Engineer: The target is V-type ATP synthase subunit F from Candidatus Lokiarchaeota archaeon: MSEQKKIHIIGYDELVILMGLLGIEGTVVDDSNKFMDIFEKLTQNSAISVILIAMDLPDNIIDYLIDFKINTSKPFIYLIPDIFQKGIDERSVFLKKIYKQKGKLLP

The starting nanobody, numbered sequentially rather than by an antibody scheme, is: QLQLVESGGGLVQAGGSLRLSCTASGSIDASGWFRQGPGKEREFVAVIILSSGRTYYVDSVKGRFTISRDNAKNTLYLQMNSLKSEDTAVYYCAAVDVKDNENSHYWGKGTRVTVSS

Modelled complex:
Amino acid sequence: MSEQKKIHIIGYDELVILMGLLGIEGTVVDDSNKFMDIFEKLTQNSAISVILIAMDLPDNIIDYLIDFKINTSKPFIYLIPDIFQKGIDERSVFLKKIYKQKGKLLP
Amino acid sequence: QLQLVESGGGLVQAGGSLRLSCTASGSIDASGWFRQGPGKEREFVAVIILSSGRTYYVDSVKGRFTISRDNAKNTLYLQMNSLKSEDTAVYYCAAVDVKDNENSHYWGKGTRVTVSS
């Protein structure tokens, strides 16, 4: 019996909604004060192997996430750039790459 | 459960146009079109976020395809112009809603588009 490995996104509604169209489960958080509780719950879920973070965070939380990446082997943490501040061509390339990589990470 | 019904597929000559439609049975926060060509993996084509009106397109369709929405009919459209043989695929409507801060994802059954040379 194989354990499912999932990608989960946490952050602002528009990117969480968009990733949902690509088949990526996610949690909307629009208040950085609520980020840590949700992040910690996600790290306790053994089915989640990758956490994508799509929101602005204060420096103390960024520092924590850096330490987490250095000291913890799972889940993998990726900060998603704010694609809505990029040009339309860059946004479309980013979405295509995410959709393609998602398929490789999930069976 | 939310249901998505696509229509508008068919056979068209290269250089021609088609308009795909997708009607949703309930409220959605975003929707889009995906396609799977013969022997290829499914790829994103175009998406629209309903609250912001933001749209996103794969490079290969930019300038040729336009995604739009009629809110009164709860219907998503894909206007496909200047069609090429590589646009031949099954086109799937997809949608997302967010309830209790969690996203949920839905697919239509697909509509076939064949572009002949």

Analyst: Every structure and binding outcome here comes from prediction, and none from measurement.

Engineer: Does H105R make this nanobody a better binder?

Analyst: Yes, it is predicted to. Like the histidine, binder Arg105 rests against target Gly20 and Leu21 and hydrogen-bonds to the Leu21 backbone. The contact with target Gly23 goes, as do contacts elsewhere with target Asp89, Ser92 and Lys96, so the contacts don't explain the gain. This mutant becomes the reference, the design that further swaps build on and are compared with.

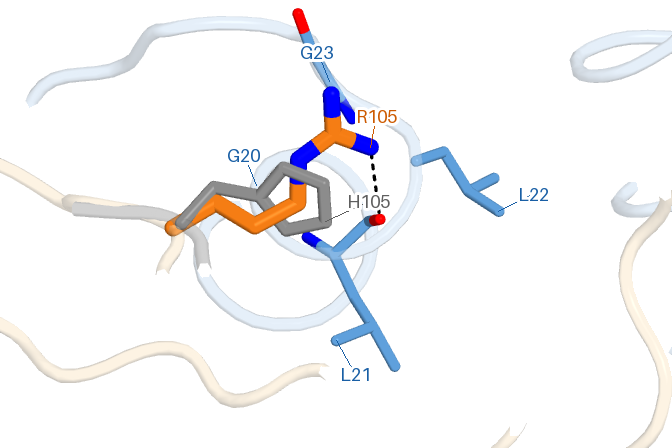
H105R beside target Gly20, Leu21 and Gly23, with the old side chain gray, the new one orange and target residues blue. Only one of the repeated predictions is pictured each time, with dashes for its possible hydrogen bonds; a bond that most other predictions lack is treated as absent in the text.

Engineer: Is the mutant with G32W, R54D, A95I and N101F an improvement over the reference?

Analyst: No, it's a large predicted step backward, with no reliable bound structure. In the reference, binder Gly32 and Ala95 graze target Leu21, binder Arg54 forms a salt bridge with target Glu14, and binder Asn101 pairs backbones with target Val28. Crowding near Leu21 or an acid facing Glu14 could hurt, but no single swap can be blamed.

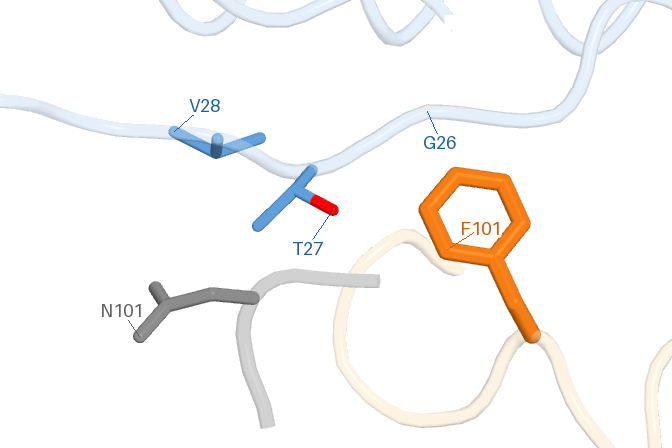
N101F laid onto the earlier design's pose, near target Gly26, Thr27 and Val28.

Engineer: Could S52T cost the binder some of its grip?

Analyst: No, the modelled grip stays about as before. Threonine keeps serine's hydroxyl and its hydrogen bond to target Glu14, although binder Ile49 loses touch with that glutamate. The reference keeps Ser52.

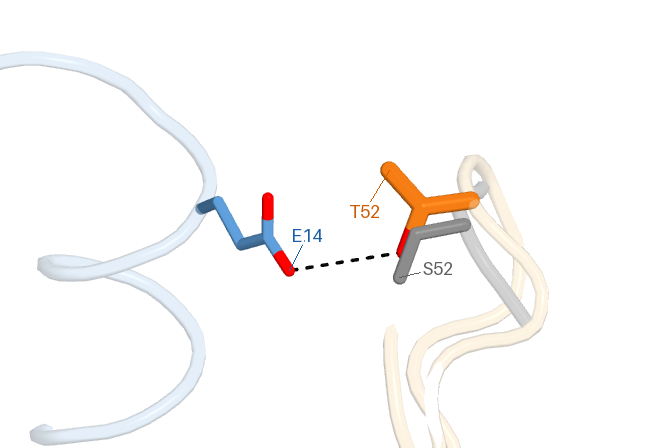
S52T beside target Glu14.

Engineer: Do A30F and N103G make it a better binder?

Analyst: No, a far worse one in the predictions, which cannot place it with confidence. Binder Asn103 normally hydrogen-bonds to the backbone of target Val16, Ile24 and Gly26, and glycine has no side chain to do that. Binder Ala30 only brushes target Ile17, and phenylalanine may not fit there. Either swap could be responsible.

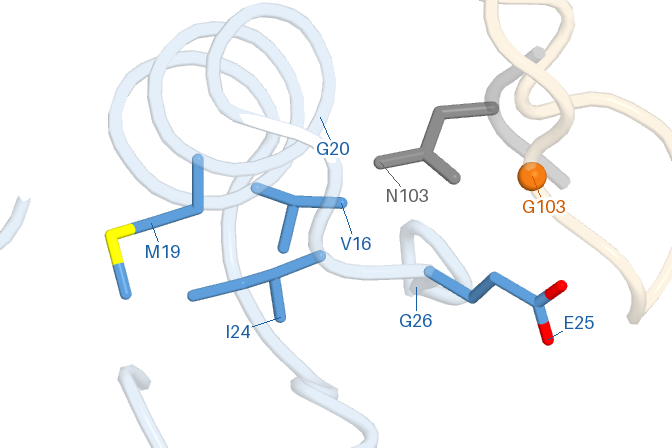
N103G among target Val16, Ile24, Glu25 and Gly26.

Engineer: Is D29I with N103H an improvement over the reference?

Analyst: No, predicted binding falls sharply, and no dependable complex emerges. Binder Asp29 lies against target Ile17 in the reference, a neighbour that ought to suit isoleucine. That casts suspicion on N103H, since a ring may not reproduce the compact amide's bonds to the target backbone, though the swaps aren't separated.

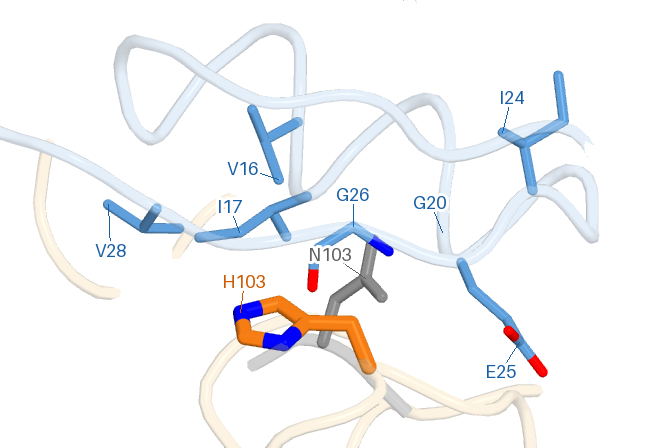
N103H among target Val16, Gly20, Ile24 and Gly26.

Engineer: Could A94S, N101T, E102K and R105Y together loosen the grip?

Analyst: Yes, the computed grip loosens greatly, leaving the binder's position uncertain. In the reference, binder Ala94 skims target Leu21, and binder Glu102 skims target Gly26 and Thr27. Binder Asn101 and Arg105 bond to the backbones of target Val28 and Leu21, respectively. Disturbing those bonds might explain the loss, but there are no trustworthy new contacts to check.

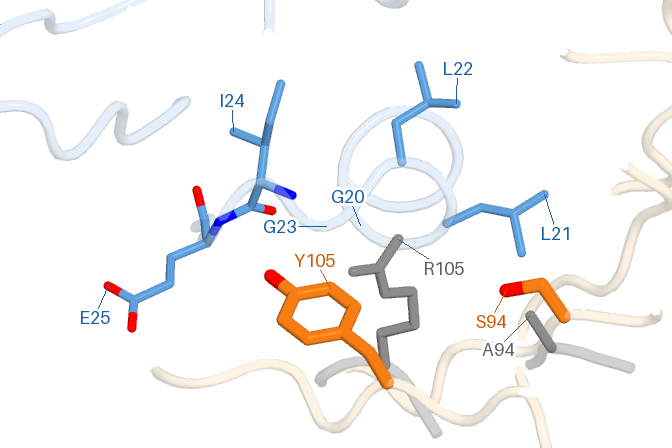
R105Y and A94S near the target stretch from Gly20 to Glu25.

Engineer: Do I49Y and V98F make it a better binder?

Analyst: No, it is expected to be much worse, and it finds no convincing seat on the target. Binder Ile49 ordinarily meets target Glu14 and Leu18, while binder Val98 meets target Ile17 and Val28. Both swaps replace a branched aliphatic group with an aromatic ring, which may be too bulky at one site or both.

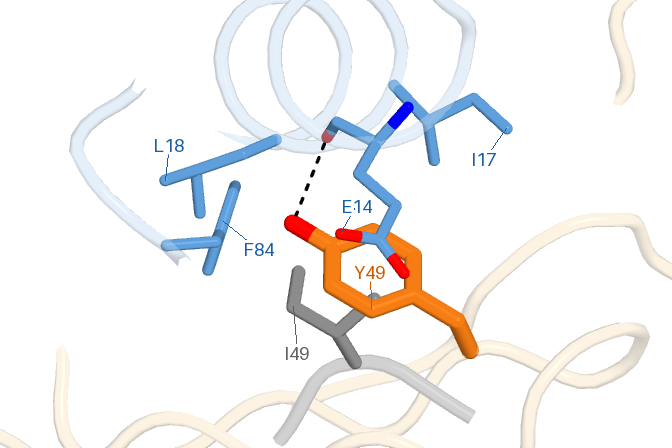
I49Y near target Glu14, Ile17, Leu18 and Phe84.

Engineer: Is the Y56L mutant an improvement?

Analyst: No, it's predicted to be on par. Binder Leu56 keeps the tyrosine's contacts with target Leu18 and Arg91 and adds target Ile88 and Leu95, while binder Ile49 reaches target Phe84. This largely hydrophobic patch seems not to require a ring, but the added contacts bring no benefit. Tyr56 stays in the reference.

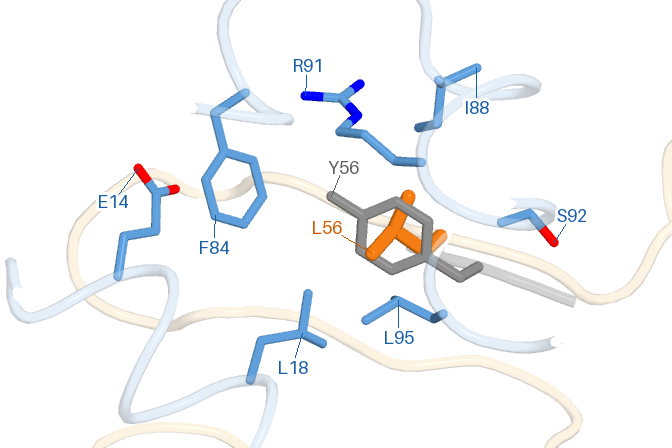
Y56L among target Leu18, Ile88, Arg91 and Leu95.

Engineer: Could A30S cost the binder some grip?

Analyst: Yes, the predicted grip loosens. Where alanine hardly reaches target Ile17, binder Ser30 hydrogen-bonds to its backbone and presses on target Leu21. A new hydrogen bond isn't automatically a gain: here it may not repay the cost of fitting a hydroxyl, stripped of water, between hydrophobic residues.

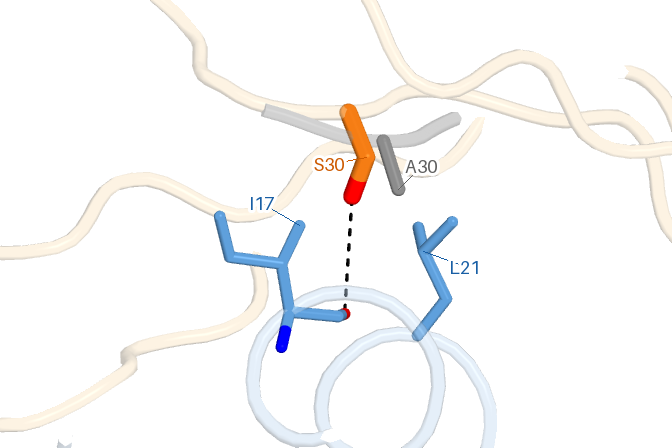
A30S beside target Ile17 and Leu21.

Engineer: Do A30F, S31V, A95S and R105S make a better binder?

Analyst: No, a far worse one by prediction, with no credible binding arrangement. In the reference, binder Ala30 lightly touches target Ile17, and binder Ser31 and Ala95 do the same to target Leu21. Serine at binder position 105 probably cannot reach the target backbone as arginine does. A30F again accompanies a large loss, though again with other swaps.

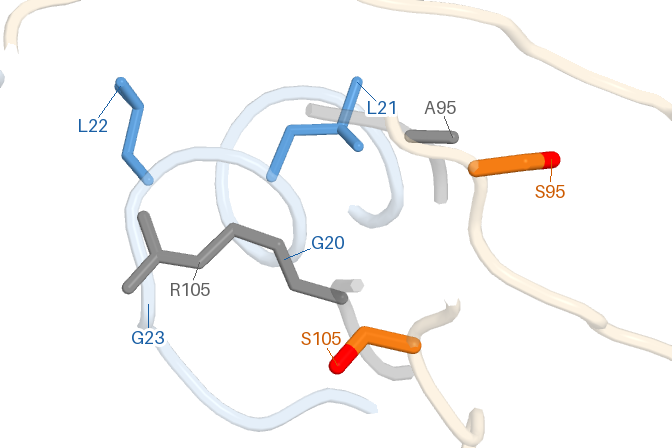
R105S and A95S near target Gly20, Leu21, Leu22 and Gly23.

Engineer: Is A30Y with S52H an improvement over the reference?

Analyst: No, it's a big computed step backward, and the complex is too uncertain to read. S52H removes the hydroxyl that bonds to target Glu14, and A30Y puts a large ring beside target Ile17. Together with the serine and phenylalanine results, this suggests binder position 30 has little room, although the histidine may contribute.

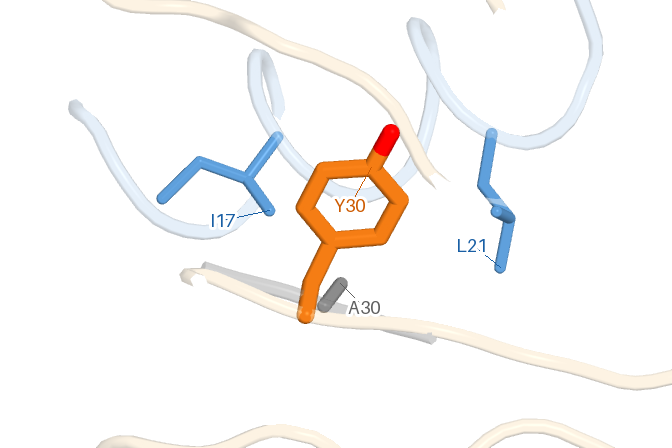
A30Y laid onto the earlier design's pose, beside target Ile17 and Leu21.

Engineer: Could D29W and Y56W weaken the grip?

Analyst: No, the modelled grip is about the same. Binder Trp29 lies on target Ile17 as aspartate does. Binder Trp56 trades target Leu18 and Arg91 for Phe84, and binder Asn103 no longer nestles against target Val16. Both swapped positions seem able to accommodate bulk, but neither swap is kept.

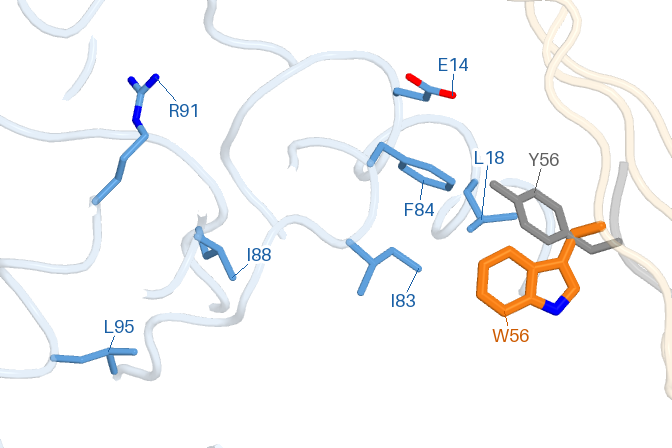
Y56W near target Leu18, Phe84 and Arg91.

Engineer: Do D29H and N101L make it a better binder?

Analyst: No, predicted binding is essentially no different. Binder His29 still touches target Ile17. Binder Leu101 gives up packing against target Val28 but retains the backbone hydrogen bond to it, which may be why the side chain can change. The reference still carries only H105R.

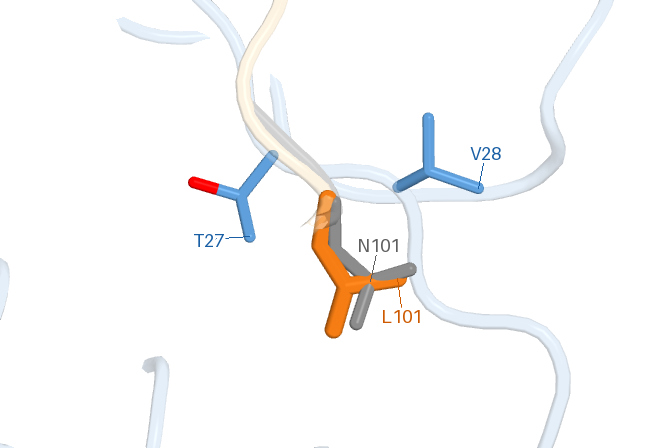
N101L beside target Thr27 and Val28.

Engineer: Is the mutant with D29N, A30G, S52T and E102Y an improvement?

Analyst: Yes, a predicted improvement, and all four swaps enter the reference. Binder Glu102 scarcely meets target Gly26 and Thr27, whereas Tyr102 lies against target His8 and Glu25 and hydrogen-bonds to the latter. Binder Asn29 stays on target Ile17, and binder Gly30 grazes target Ile17 and Leu21. Binder Thr52 contacts target Glu14 without the hydrogen bond, and binder Phe44 gains target Leu22. Replacing an acid near target Glu25 with an aromatic hydrogen-bond donor is a plausible cause, but E102Y isn't isolated.

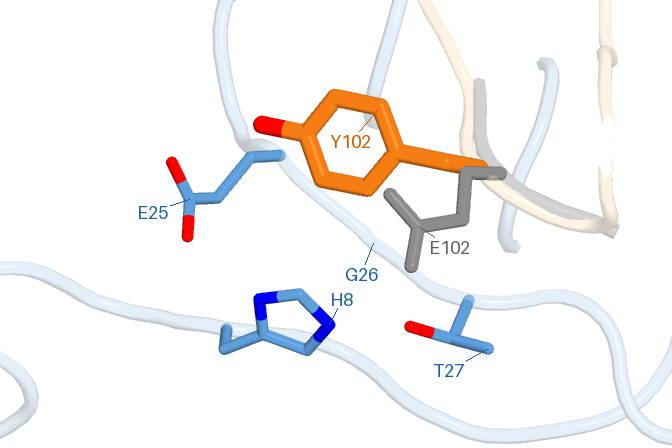
E102Y near target His8, Glu25, Gly26 and Thr27.

Engineer: Could Y56I and N103R cost some of that grip?

Analyst: Yes, the grip is predicted to loosen. Binder Ile56 holds much the same patch as tyrosine, exchanging target Ile88 for Ser92. Binder Arg103, however, loses all of asparagine's bonds to the target backbone and just brushes target Glu25, while binder Asn101 loses its bond to target Val28. Those losses probably outweigh gains elsewhere, such as a hydrogen bond from binder Ser51 to target Asp13.

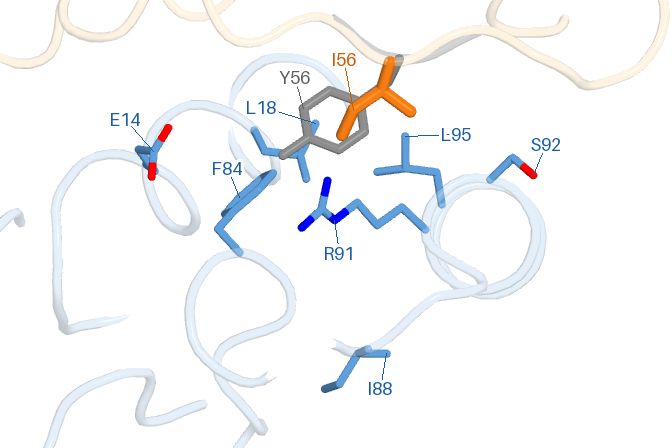
Y56I among target Leu18, Arg91, Ser92 and Leu95.

Engineer: Does G32A make it a better binder?

Analyst: No, a worse one, as modelled. The added methyl turns a faint touch on target Leu21 into firm contact, but binder Phe34 and Arg42 lose target Tyr99, and binder Tyr56 loses target Leu95. Even one methyl may act as a wedge here, easing other parts of the interface apart.

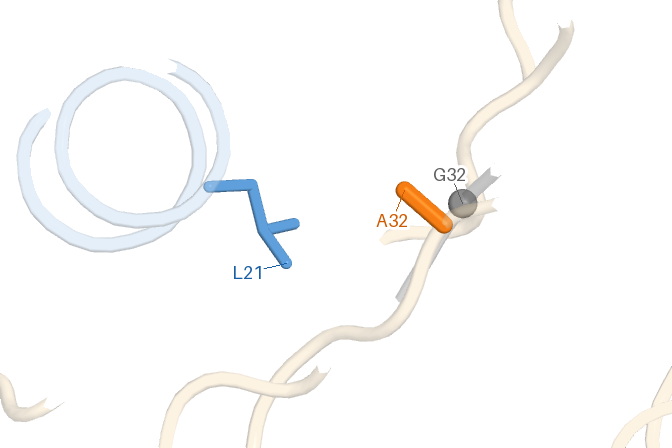
G32A beside target Leu21.

Engineer: Is the combination of G30A, I49L, N101G and R105Q an improvement?

Analyst: No, it's a predicted step backward. Binder Leu49 keeps target Glu14 but loses isoleucine's contacts with target Ile17 and Leu18, and binder Phe44 leaves target Leu22. Binder Ala30 settles against target Leu21, and binder Gly101 preserves the backbone bond to target Val28. Binder Gln105 bonds to the backbones of target Gly20 and Leu21, and removes a positive charge near target Lys102. Lost hydrophobic packing may be the cost, though the swaps can't be disentangled.

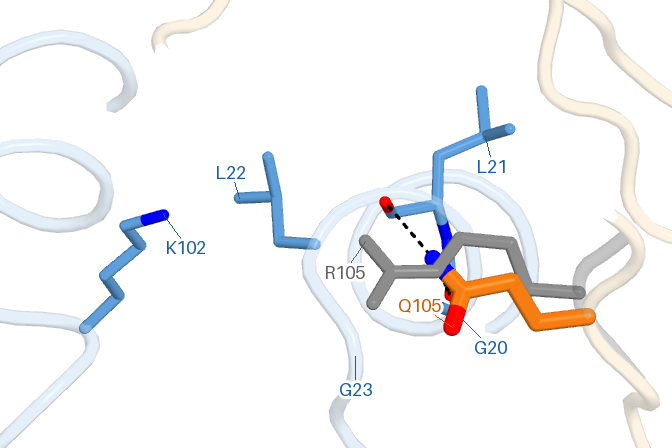
R105Q near target Gly20, Leu21 and Lys102.

Engineer: Could D97V and V98I cost the binder some grip?

Analyst: No, the computed grip tightens, and both join the reference. Binder position 97 makes no lasting target contact before or after, and binder Ile98 touches target Ile17 and Val28 just as valine does. Its extra carbon may fill that space better, or binder Val97 may influence the loop's shape. The contacts don't settle it.

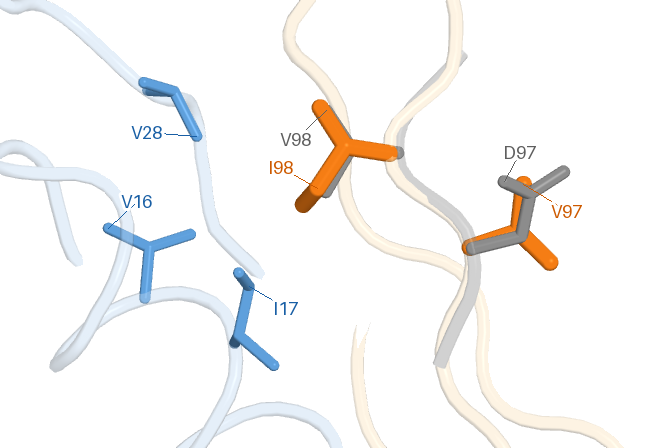
V98I and D97V, with target Val16, Ile17 and Val28.

Engineer: Do V96T and N103H make it a better binder?

Analyst: No, it is predicted to be far worse. Binder Thr96 keeps target Gly20 and Leu21 but loses Ile17, bringing a hydroxyl to a hydrophobic surface. Binder His103 still bonds to the backbones of target Ile24 and Gly26, but loses target Val16 and the backbone pairing with Gly26. Binder Thr52 also lets go of target Glu14. New hydrogen bonds from binder Tyr56 to target Glu14 and Arg91 apparently don't compensate, and either swap may be at fault.

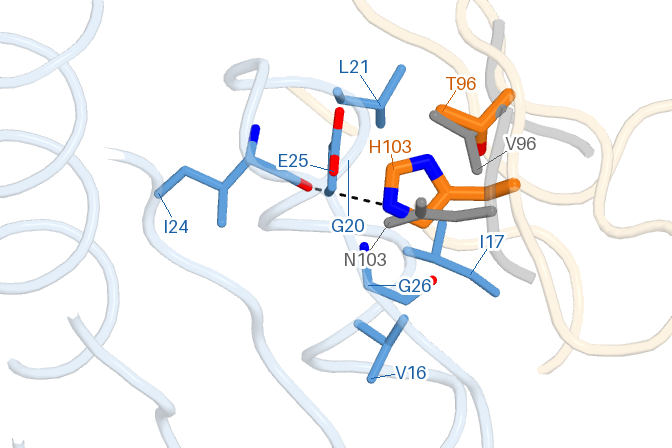
N103H and V96T near target Val16, Ile17, Leu21, Ile24 and Gly26.

Engineer: Which design is best overall?

Analyst: The one carrying D29N, A30G, S52T, D97V, V98I, E102Y and H105R. It has a confidently modelled interface and is predicted to bind far better than the start: QLQLVESGGGLVQAGGSLRLSCTASGSINGSGWFRQGPGKEREFVAVIILSTGRTYYVDSVKGRFTISRDNAKNTLYLQMNSLKSEDTAVYYCAAVVIKDNYNSRYWGKGTRVTVSS

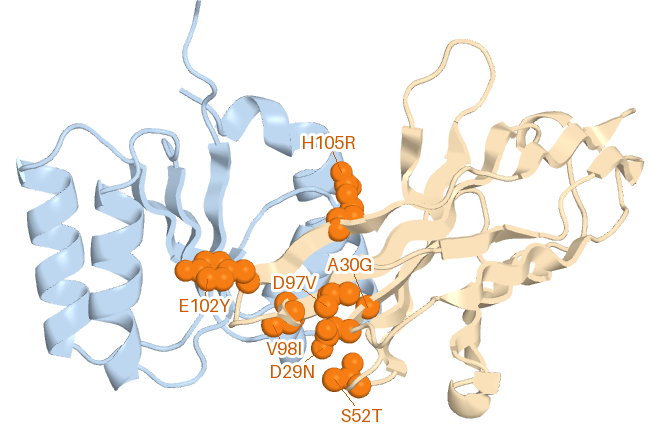
The whole final complex, with the target pale blue, the binder pale orange and side chains that differ from the start as orange spheres.

Engineer: What does this target want from a binder?

Analyst: The predictions favor modest aliphatic side chains over the target helix bearing Ile17, Leu18 and Leu21, supplied by binder Val47, Ile49, Val96 and Ile98. Beside that helix they favor very small binder residues: glycine at 32, and glycine or alanine at 30.

They also favor hydrogen bonds to the target backbone. Binder Asn103 links target Val16, Ile24 and Gly26, and every mutant replacing it fares worse, though each carries another swap. Binder position 101 pairs its backbone with target Val28, and arginine outperforms histidine at binder position 105, beside target Leu21.

Around this core, binder Thr52 and Arg54 offer target Glu14 a hydroxyl and a positive charge, and binder Tyr102 covers target His8. Binder position 29 appears permissive, and 56 accepts several sizeable hydrophobic residues. The predictions argue against enlarging binder position 32 or going beyond alanine at 30. On the less certain evidence of combined swaps, they also discourage replacing Asn103, making 96 polar, or putting aromatic rings at both 49 and 98.